# Side-chain substitutions in a minibinder against a Cellulomonas YCII-related protein

The site on this YCII-related domain-containing protein from Cellulomonas posed a problem of mixed chemistry. Its largely helical surface combined small and nonpolar side chains with threonines, histidines and charged groups, so a binder had to cover hydrophobic patches while accommodating their polar neighbours. All structures and outcomes were computed, with effects on binding inferred from how the predicted complexes scored, and nothing was measured.

Target sequence: MTRVRYVVLYESGPDVLELAPVHMAAHVTHYEGFAARGLLSAIGTFEQPEVNGSMCVLTTRAAAEAFAATDPFVVHGVVRAYRVHAWSDVLA

Starting binder, 86 residues: GFSEKQQKELEKLEIDDPSIVKALKVGIENPELLDVALDIVAKILAKASDEVMEKFLDRLVKEHPEFEPYKEEIKKKVKEEKEKNQ

In silico complex, binder last:
Amino acid sequence: MTRVRYVVLYESGPDVLELAPVHMAAHVTHYEGFAARGLLSAIGTFEQPEVNGSMCVLTTRAAAEAFAATDPFVVHGVVRAYRVHAWSDVLA
Amino acid sequence: GFSEKQQKELEKLEIDDPSIVKALKVGIENPELLDVALDIVAKILAKASDEVMEKFLDRLVKEHPEFEPYKEEIKKKVKEEKEKNQ
């Protein structure tokens, strides 16, 4: 069975290493809120996240777009850009 | 208005209008996301004293009248959030 998930790919801003600790508490509050409602199923960083960024997985496109657009990391420039992709999970 | 101590409290806790306004607007425009928006706003505001939280909400609603219908629910969720963390 294939399940469509909505992947948010974050591109780190130029000051991510300085700014992420400053905004981490607000970022945690944000993603825990989405997770508690069952909207966010995964969130994490790639290796060398200052270069490779990070990834969030949400249940709907609306949730994915809203998650990224309102994320304190995006609002405060820890993340400089994001992309949302529908992703077909063939092992679901 | 906020006293000097209260203003420093807002700044220390990173409670700011732009982030809260953006979350609430998204929730209002996307009904399936309203509850998560209100939950997140309440979690943020629960970090503030009750007086600061109420003054902030009063100012927020004055500046954004479309948020008035959600004010009492936000206050209720703030109270619930503070009780969970006791």

Substitutions always refer to the binder. Each mutant was built on the running best and compared with it, beginning with the starting design.

## 1. V36D and K43L

The mutant combining V36D and K43L scored far below the starting design and was discarded. In the binder's third helix, V36 had packed against target G33, F34, R37 and L39, and K43 against target T29. The mutant could not be placed reliably on the target. Burying a carboxylate in a largely nonpolar patch was a plausible cause, although the two substitutions were not separated.

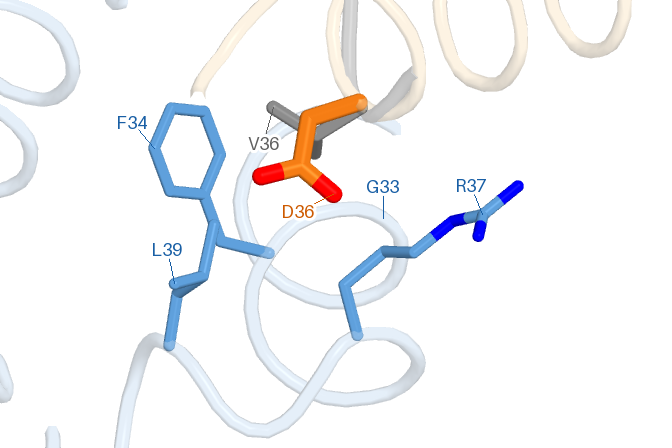
V36D, overlaid on the earlier pose, beside target G33, F34, R37 and L39, with the old side chain gray, the new one orange and target residues blue. In every panel, a dashed line is a polar contact in that particular model; the discussion ignores those that don't recur across predictions.

## 2. A23L

With A23L, the modelled interaction became much stronger, and this mutant became the running best. Alanine in the binder's second helix had only grazed target T70, whereas leucine packed against it. Threonine carries a methyl group as well as a hydroxyl, and the longer nonpolar side chain probably filled empty space beside it.

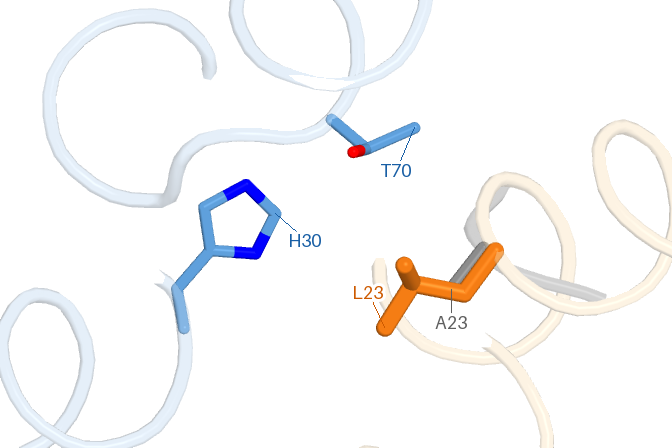
A23L beside target H30 and T70.

## 3. L23V and V36I

Together, L23V and V36I scored far below the running best. The shorter valine at position 23 hardly reached target T70, and I36 retained target G33, F34 and R37 but lost L39. The binder shifted: its L33 picked up target L39, while its D35 stopped packing on target R37 and its I40 left target H30 and G33. Either size change could have disturbed the fit, and neither was kept.

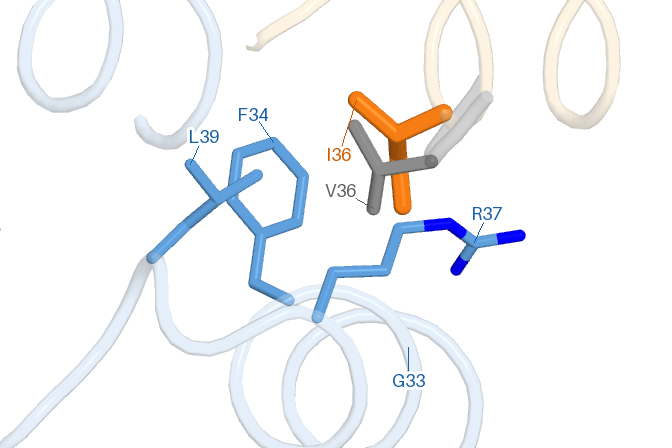
V36I beside target G33, F34, R37 and L39.

## 4. D35E

D35E left the modelled interaction essentially unchanged and was not adopted. In the third helix, glutamate packed against target R37 and formed a salt bridge with it, just as aspartate had. A new hydrogen bond from binder E32 to target T60 brought no evident benefit. The flexible arginine apparently accepted either length of acidic partner.

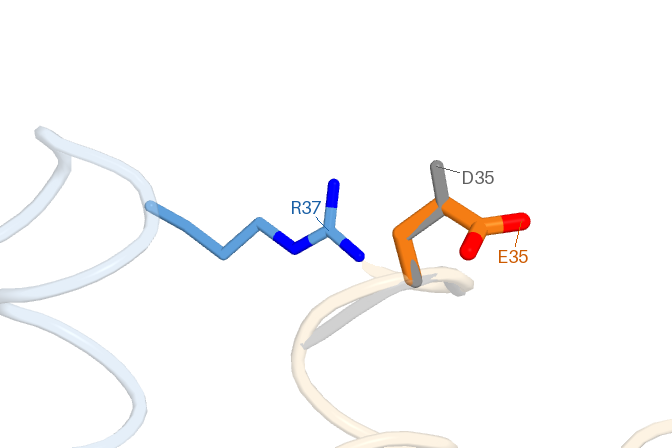
D35E beside target R37.

## 5. L33W

The L33W mutant scored far below the running best, so leucine stayed. This third-helix residue had packed against target A63, but with tryptophan the prediction gave no dependable binding arrangement. A small target side chain lets a neighbouring helix approach closely, and the rigid indole ring may have needed more room than was available.

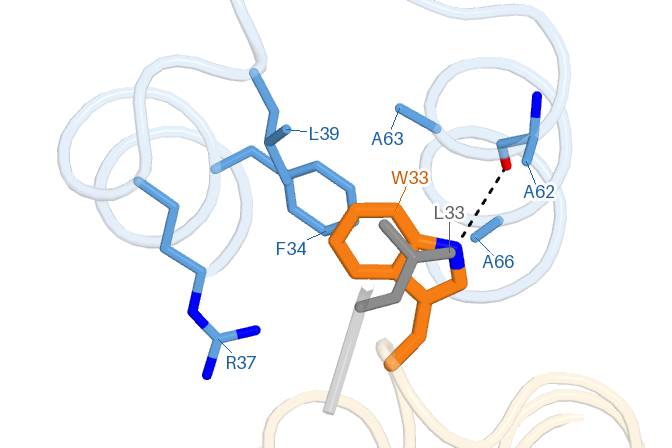
L33W beside target F34, R37, L39, A62, A63 and A66.

## 6. E32L

Introducing E32L weakened the modelled interaction, and the mutant was set aside. Binder E32, in the third helix, had only brushed target A62, and leucine made no persistent contact with the target. Losing so marginal a contact did not readily explain the result, though glutamate may have better suited a position exposed to water.

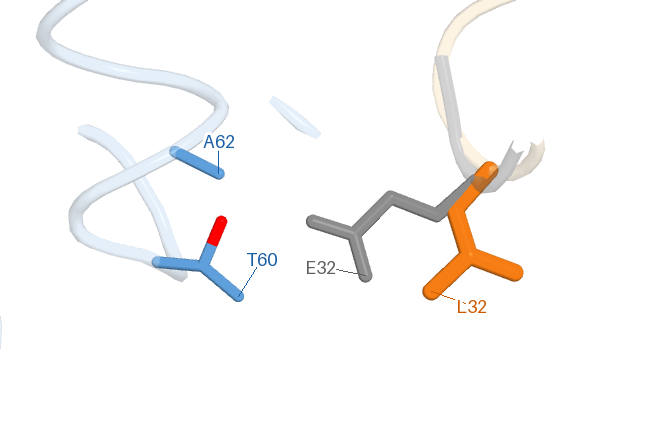
E32L beside target T60 and A62.

## 7. L23N

L23N scored below the running best and was not retained. Asparagine still packed against target T70, so the contacts alone did not account for the decline. It is close to leucine in shape but ends in a polar amide, which suggested that nonpolar character mattered at this position as well as reach.

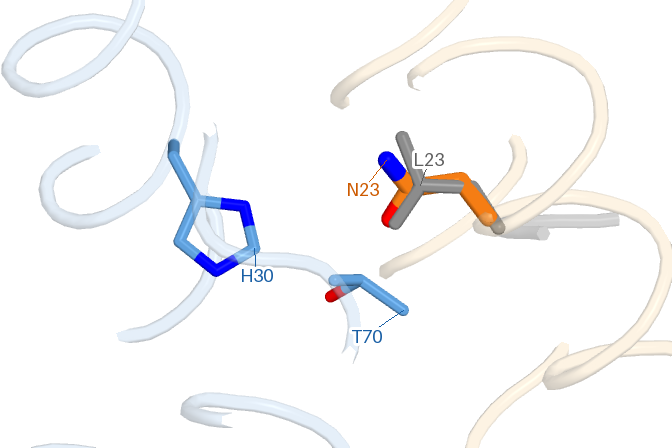
L23N beside target H30 and T70.

## 8. S19W

S19W strengthened the modelled interaction and joined A23L in the running best. Serine in the second helix had made only glancing contact with target V75 and H76. Tryptophan packed against target A26, H30, P72 and V75, its broad ring probably covering surface that serine could not reach. Elsewhere, binder E14 gained packing on target H23 and A26, and binder K47 formed a hydrogen bond to target T29.

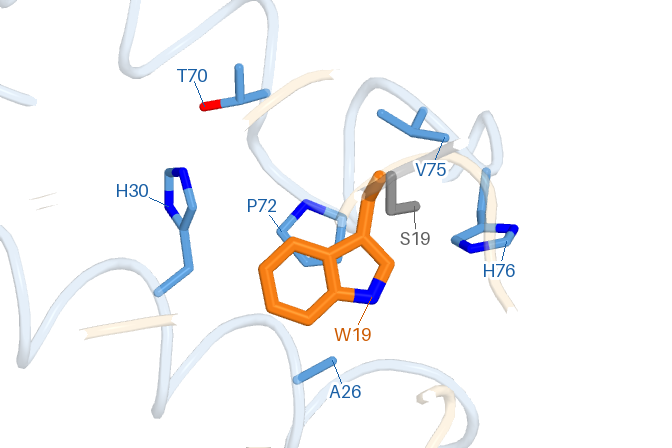
S19W beside target A26, H30, T70, P72, V75 and H76.

## 9. L33A and K43L

The mutant carrying L33A and K43L scored about level with the running best, which stayed in place. Binder position 33 exchanged packing on target A63 for a light touch on A66, and L43 only skimmed target T29. Binder E14 lost its contacts with target H23 and A26, while binder K22 and E32 gained contacts with target T70 and T60, respectively. These changes may have offset each other. The tolerance of K43L here pointed to V36D as the likelier problem in mutant 1, although the backgrounds differed.

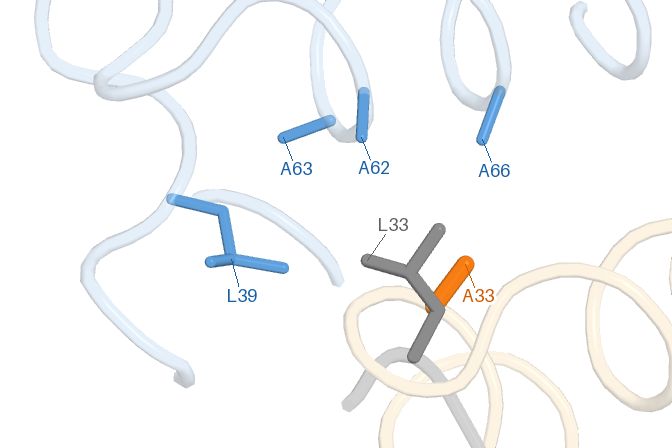
L33A beside target L39, A62, A63 and A66.

## 10. P18K and D35W

Pairing P18K with D35W gave a weaker modelled interaction, and both were dropped. Proline in the second helix had scarcely met target V75, whereas lysine hydrogen-bonded to its backbone and packed against target V75 and H76. W35 still lay against target R37 but could not form the salt bridge. Binder E14 and D17 also lost hydrogen bonds to target H23 and H76, respectively, while other contacts formed nearby. The lost charge pair may have outweighed the gains, but its effect was not isolated.

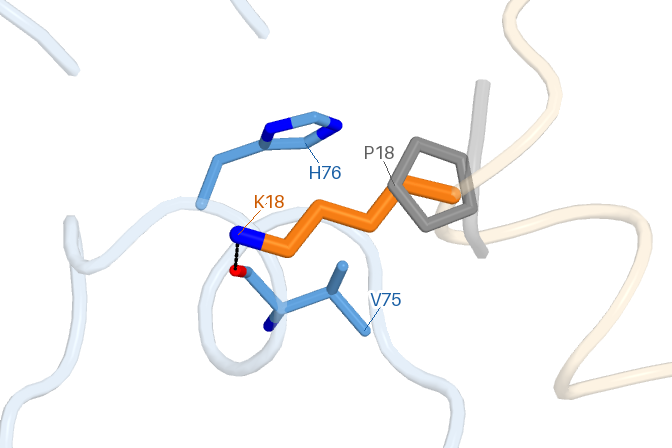
P18K beside target V75 and H76.

## 11. D17A and W19Y

D17A with W19Y scored far below the running best and was rejected. Alanine removed the hydrogen bond from the binder's loop residue D17 to target H76. Tyrosine hydrogen-bonded to target H30 and packed against H30, T70, D71 and P72, but gave up target A26 and V75. Binder E14 also lost its contacts with target H23 and A26. Reduced coverage by the smaller ring, the missing loop bond, or both could have been responsible.

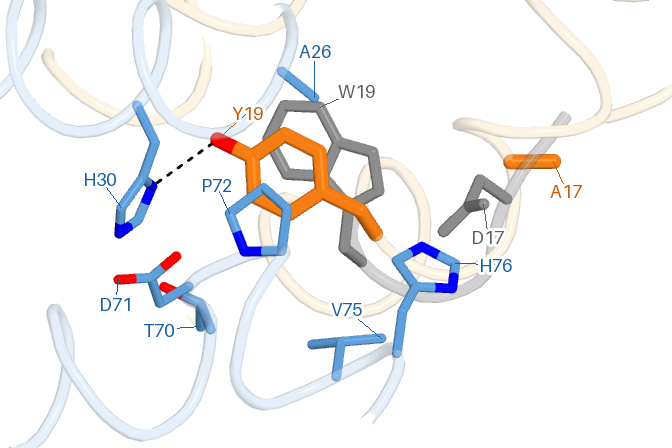
W19Y and D17A beside target A26, H30, T70, D71, P72, V75 and H76.

## 12. I44Y

The modelled interaction grew weaker with I44Y, which was not carried forward. Isoleucine in the third helix had only just reached target T29, while tyrosine packed against both T29 and A26. Binder E14 meanwhile lost its packing on target H23 and A26. The ring may have competed with that loop for space, although similar loop losses in mutant 9 had carried no net penalty.

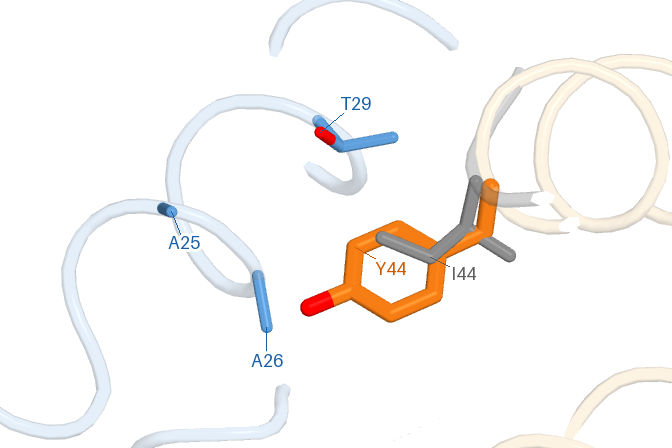
I44Y beside target A25, A26 and T29.

## 13. L23Q

L23Q scored far below the running best, and leucine was kept. Glutamine maintained packing on target T70 and added a hydrogen bond to target H30. However, binder W19 no longer packed on that histidine, and binder E14 left target A26. As with asparagine, a polar amide appeared to suit this position poorly, and the new bond probably did not repay the cost of burying it.

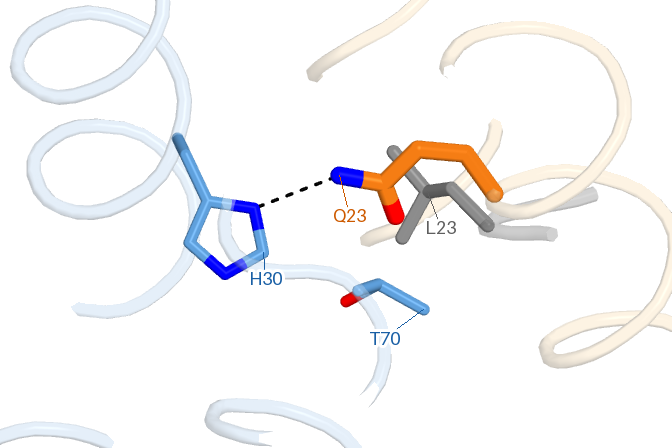
L23Q beside target H30 and T70.

## 14. V26L

V26L made no appreciable difference to the modelled interaction, so valine remained. Both side chains packed from the binder's second helix against target A66 and T70. The patch seemed to accept either aliphatic residue, with nothing further gained from the extra carbon.

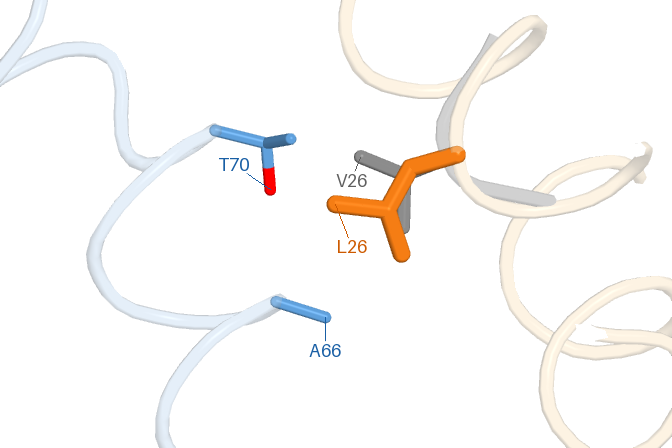
V26L beside target A66 and T70.

## 15. E14I and D35R

Combining E14I with D35R made the modelled interaction much weaker, and the pair was discarded. In a binder loop, E14 had hydrogen-bonded to target H23 and packed against H23 and A26, whereas isoleucine made no lasting contact. R35 still packed on target R37 but replaced the salt bridge with a pairing of like charges. Both changes were chemically unfavorable, and their shares of the decline could not be assigned.

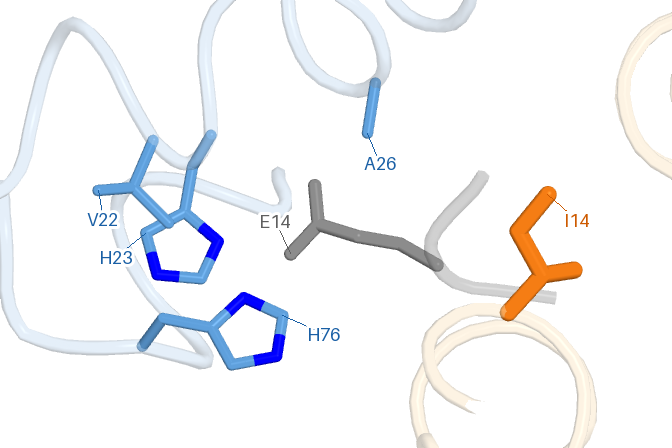
E14I beside target V22, H23, A26 and H76.

## 16. N30Q and I44E

The mutant with N30Q and I44E scored above the running best and replaced it. In a binder loop, N30 had made no stable target contact, and glutamine just reached target A62. E44 lightly touched target A26 and T29, where isoleucine had grazed only T29. The larger changes were indirect: binder K43 formed a salt bridge with target E32, and binder D17 and I40 gained packing on target H76 and T29, respectively, while binder V26 lost target A66. A small repositioning may have explained the gain, which could not be credited to either substitution alone.

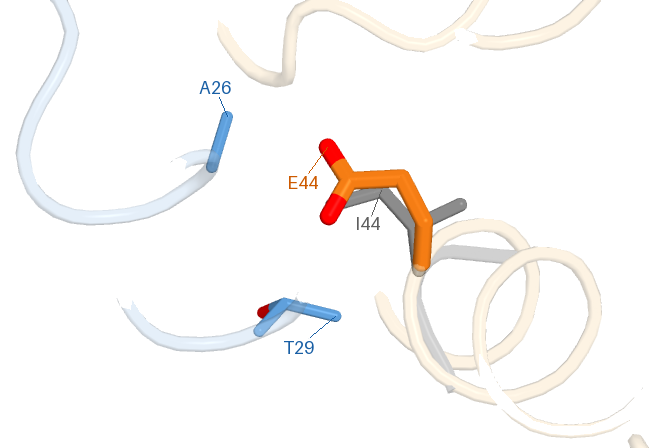
I44E beside target A26 and T29.

## The final design and what the target favored

The best design overall carried S19W, A23L, N30Q and I44E. It scored far above the starting design, and its interface was predicted with confidence.

Final binder: GFSEKQQKELEKLEIDDPWIVKLLKVGIEQPELLDVALDIVAKELAKASDEVMEKFLDRLVKEHPEFEPYKEEIKKKVKEEKEKNQ

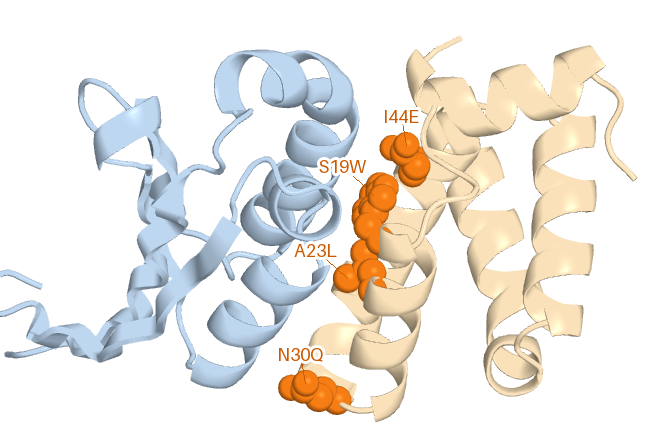
The whole final complex, with the target pale blue, the binder pale orange and side chains that differ from the start as orange spheres.

The predictions favored nonpolar side chains matched to the available space. The clearest evidence was for leucine at binder position 23, against target T70, and tryptophan at position 19, across target A26, H30, P72 and V75. Binder V36 and I40 covered the patch around target F34, and position 26 accepted valine or leucine. Binder position 33 accommodated leucine or, alongside K43L, alanine.

Around this core, the models favored polar partners. Binder D35 and D39 paired with target R37, and glutamate also served at position 35. Binder E14 and D17 hydrogen-bonded to target H23 and H76, respectively, binder K43 paired with target E32, and binder K47 bonded to target T29. Support for these roles came from contacts and combined substitutions, so their individual contributions remained uncertain.

The predictions argued against polar amides at binder position 23, leucine at 32, and bulky rings at 33 or 44. Less directly, they disfavored a charge at 36 and loss of the acid at 35. Added contacts did not reliably strengthen the modelled interaction, particularly when neighbouring contacts were lost in exchange.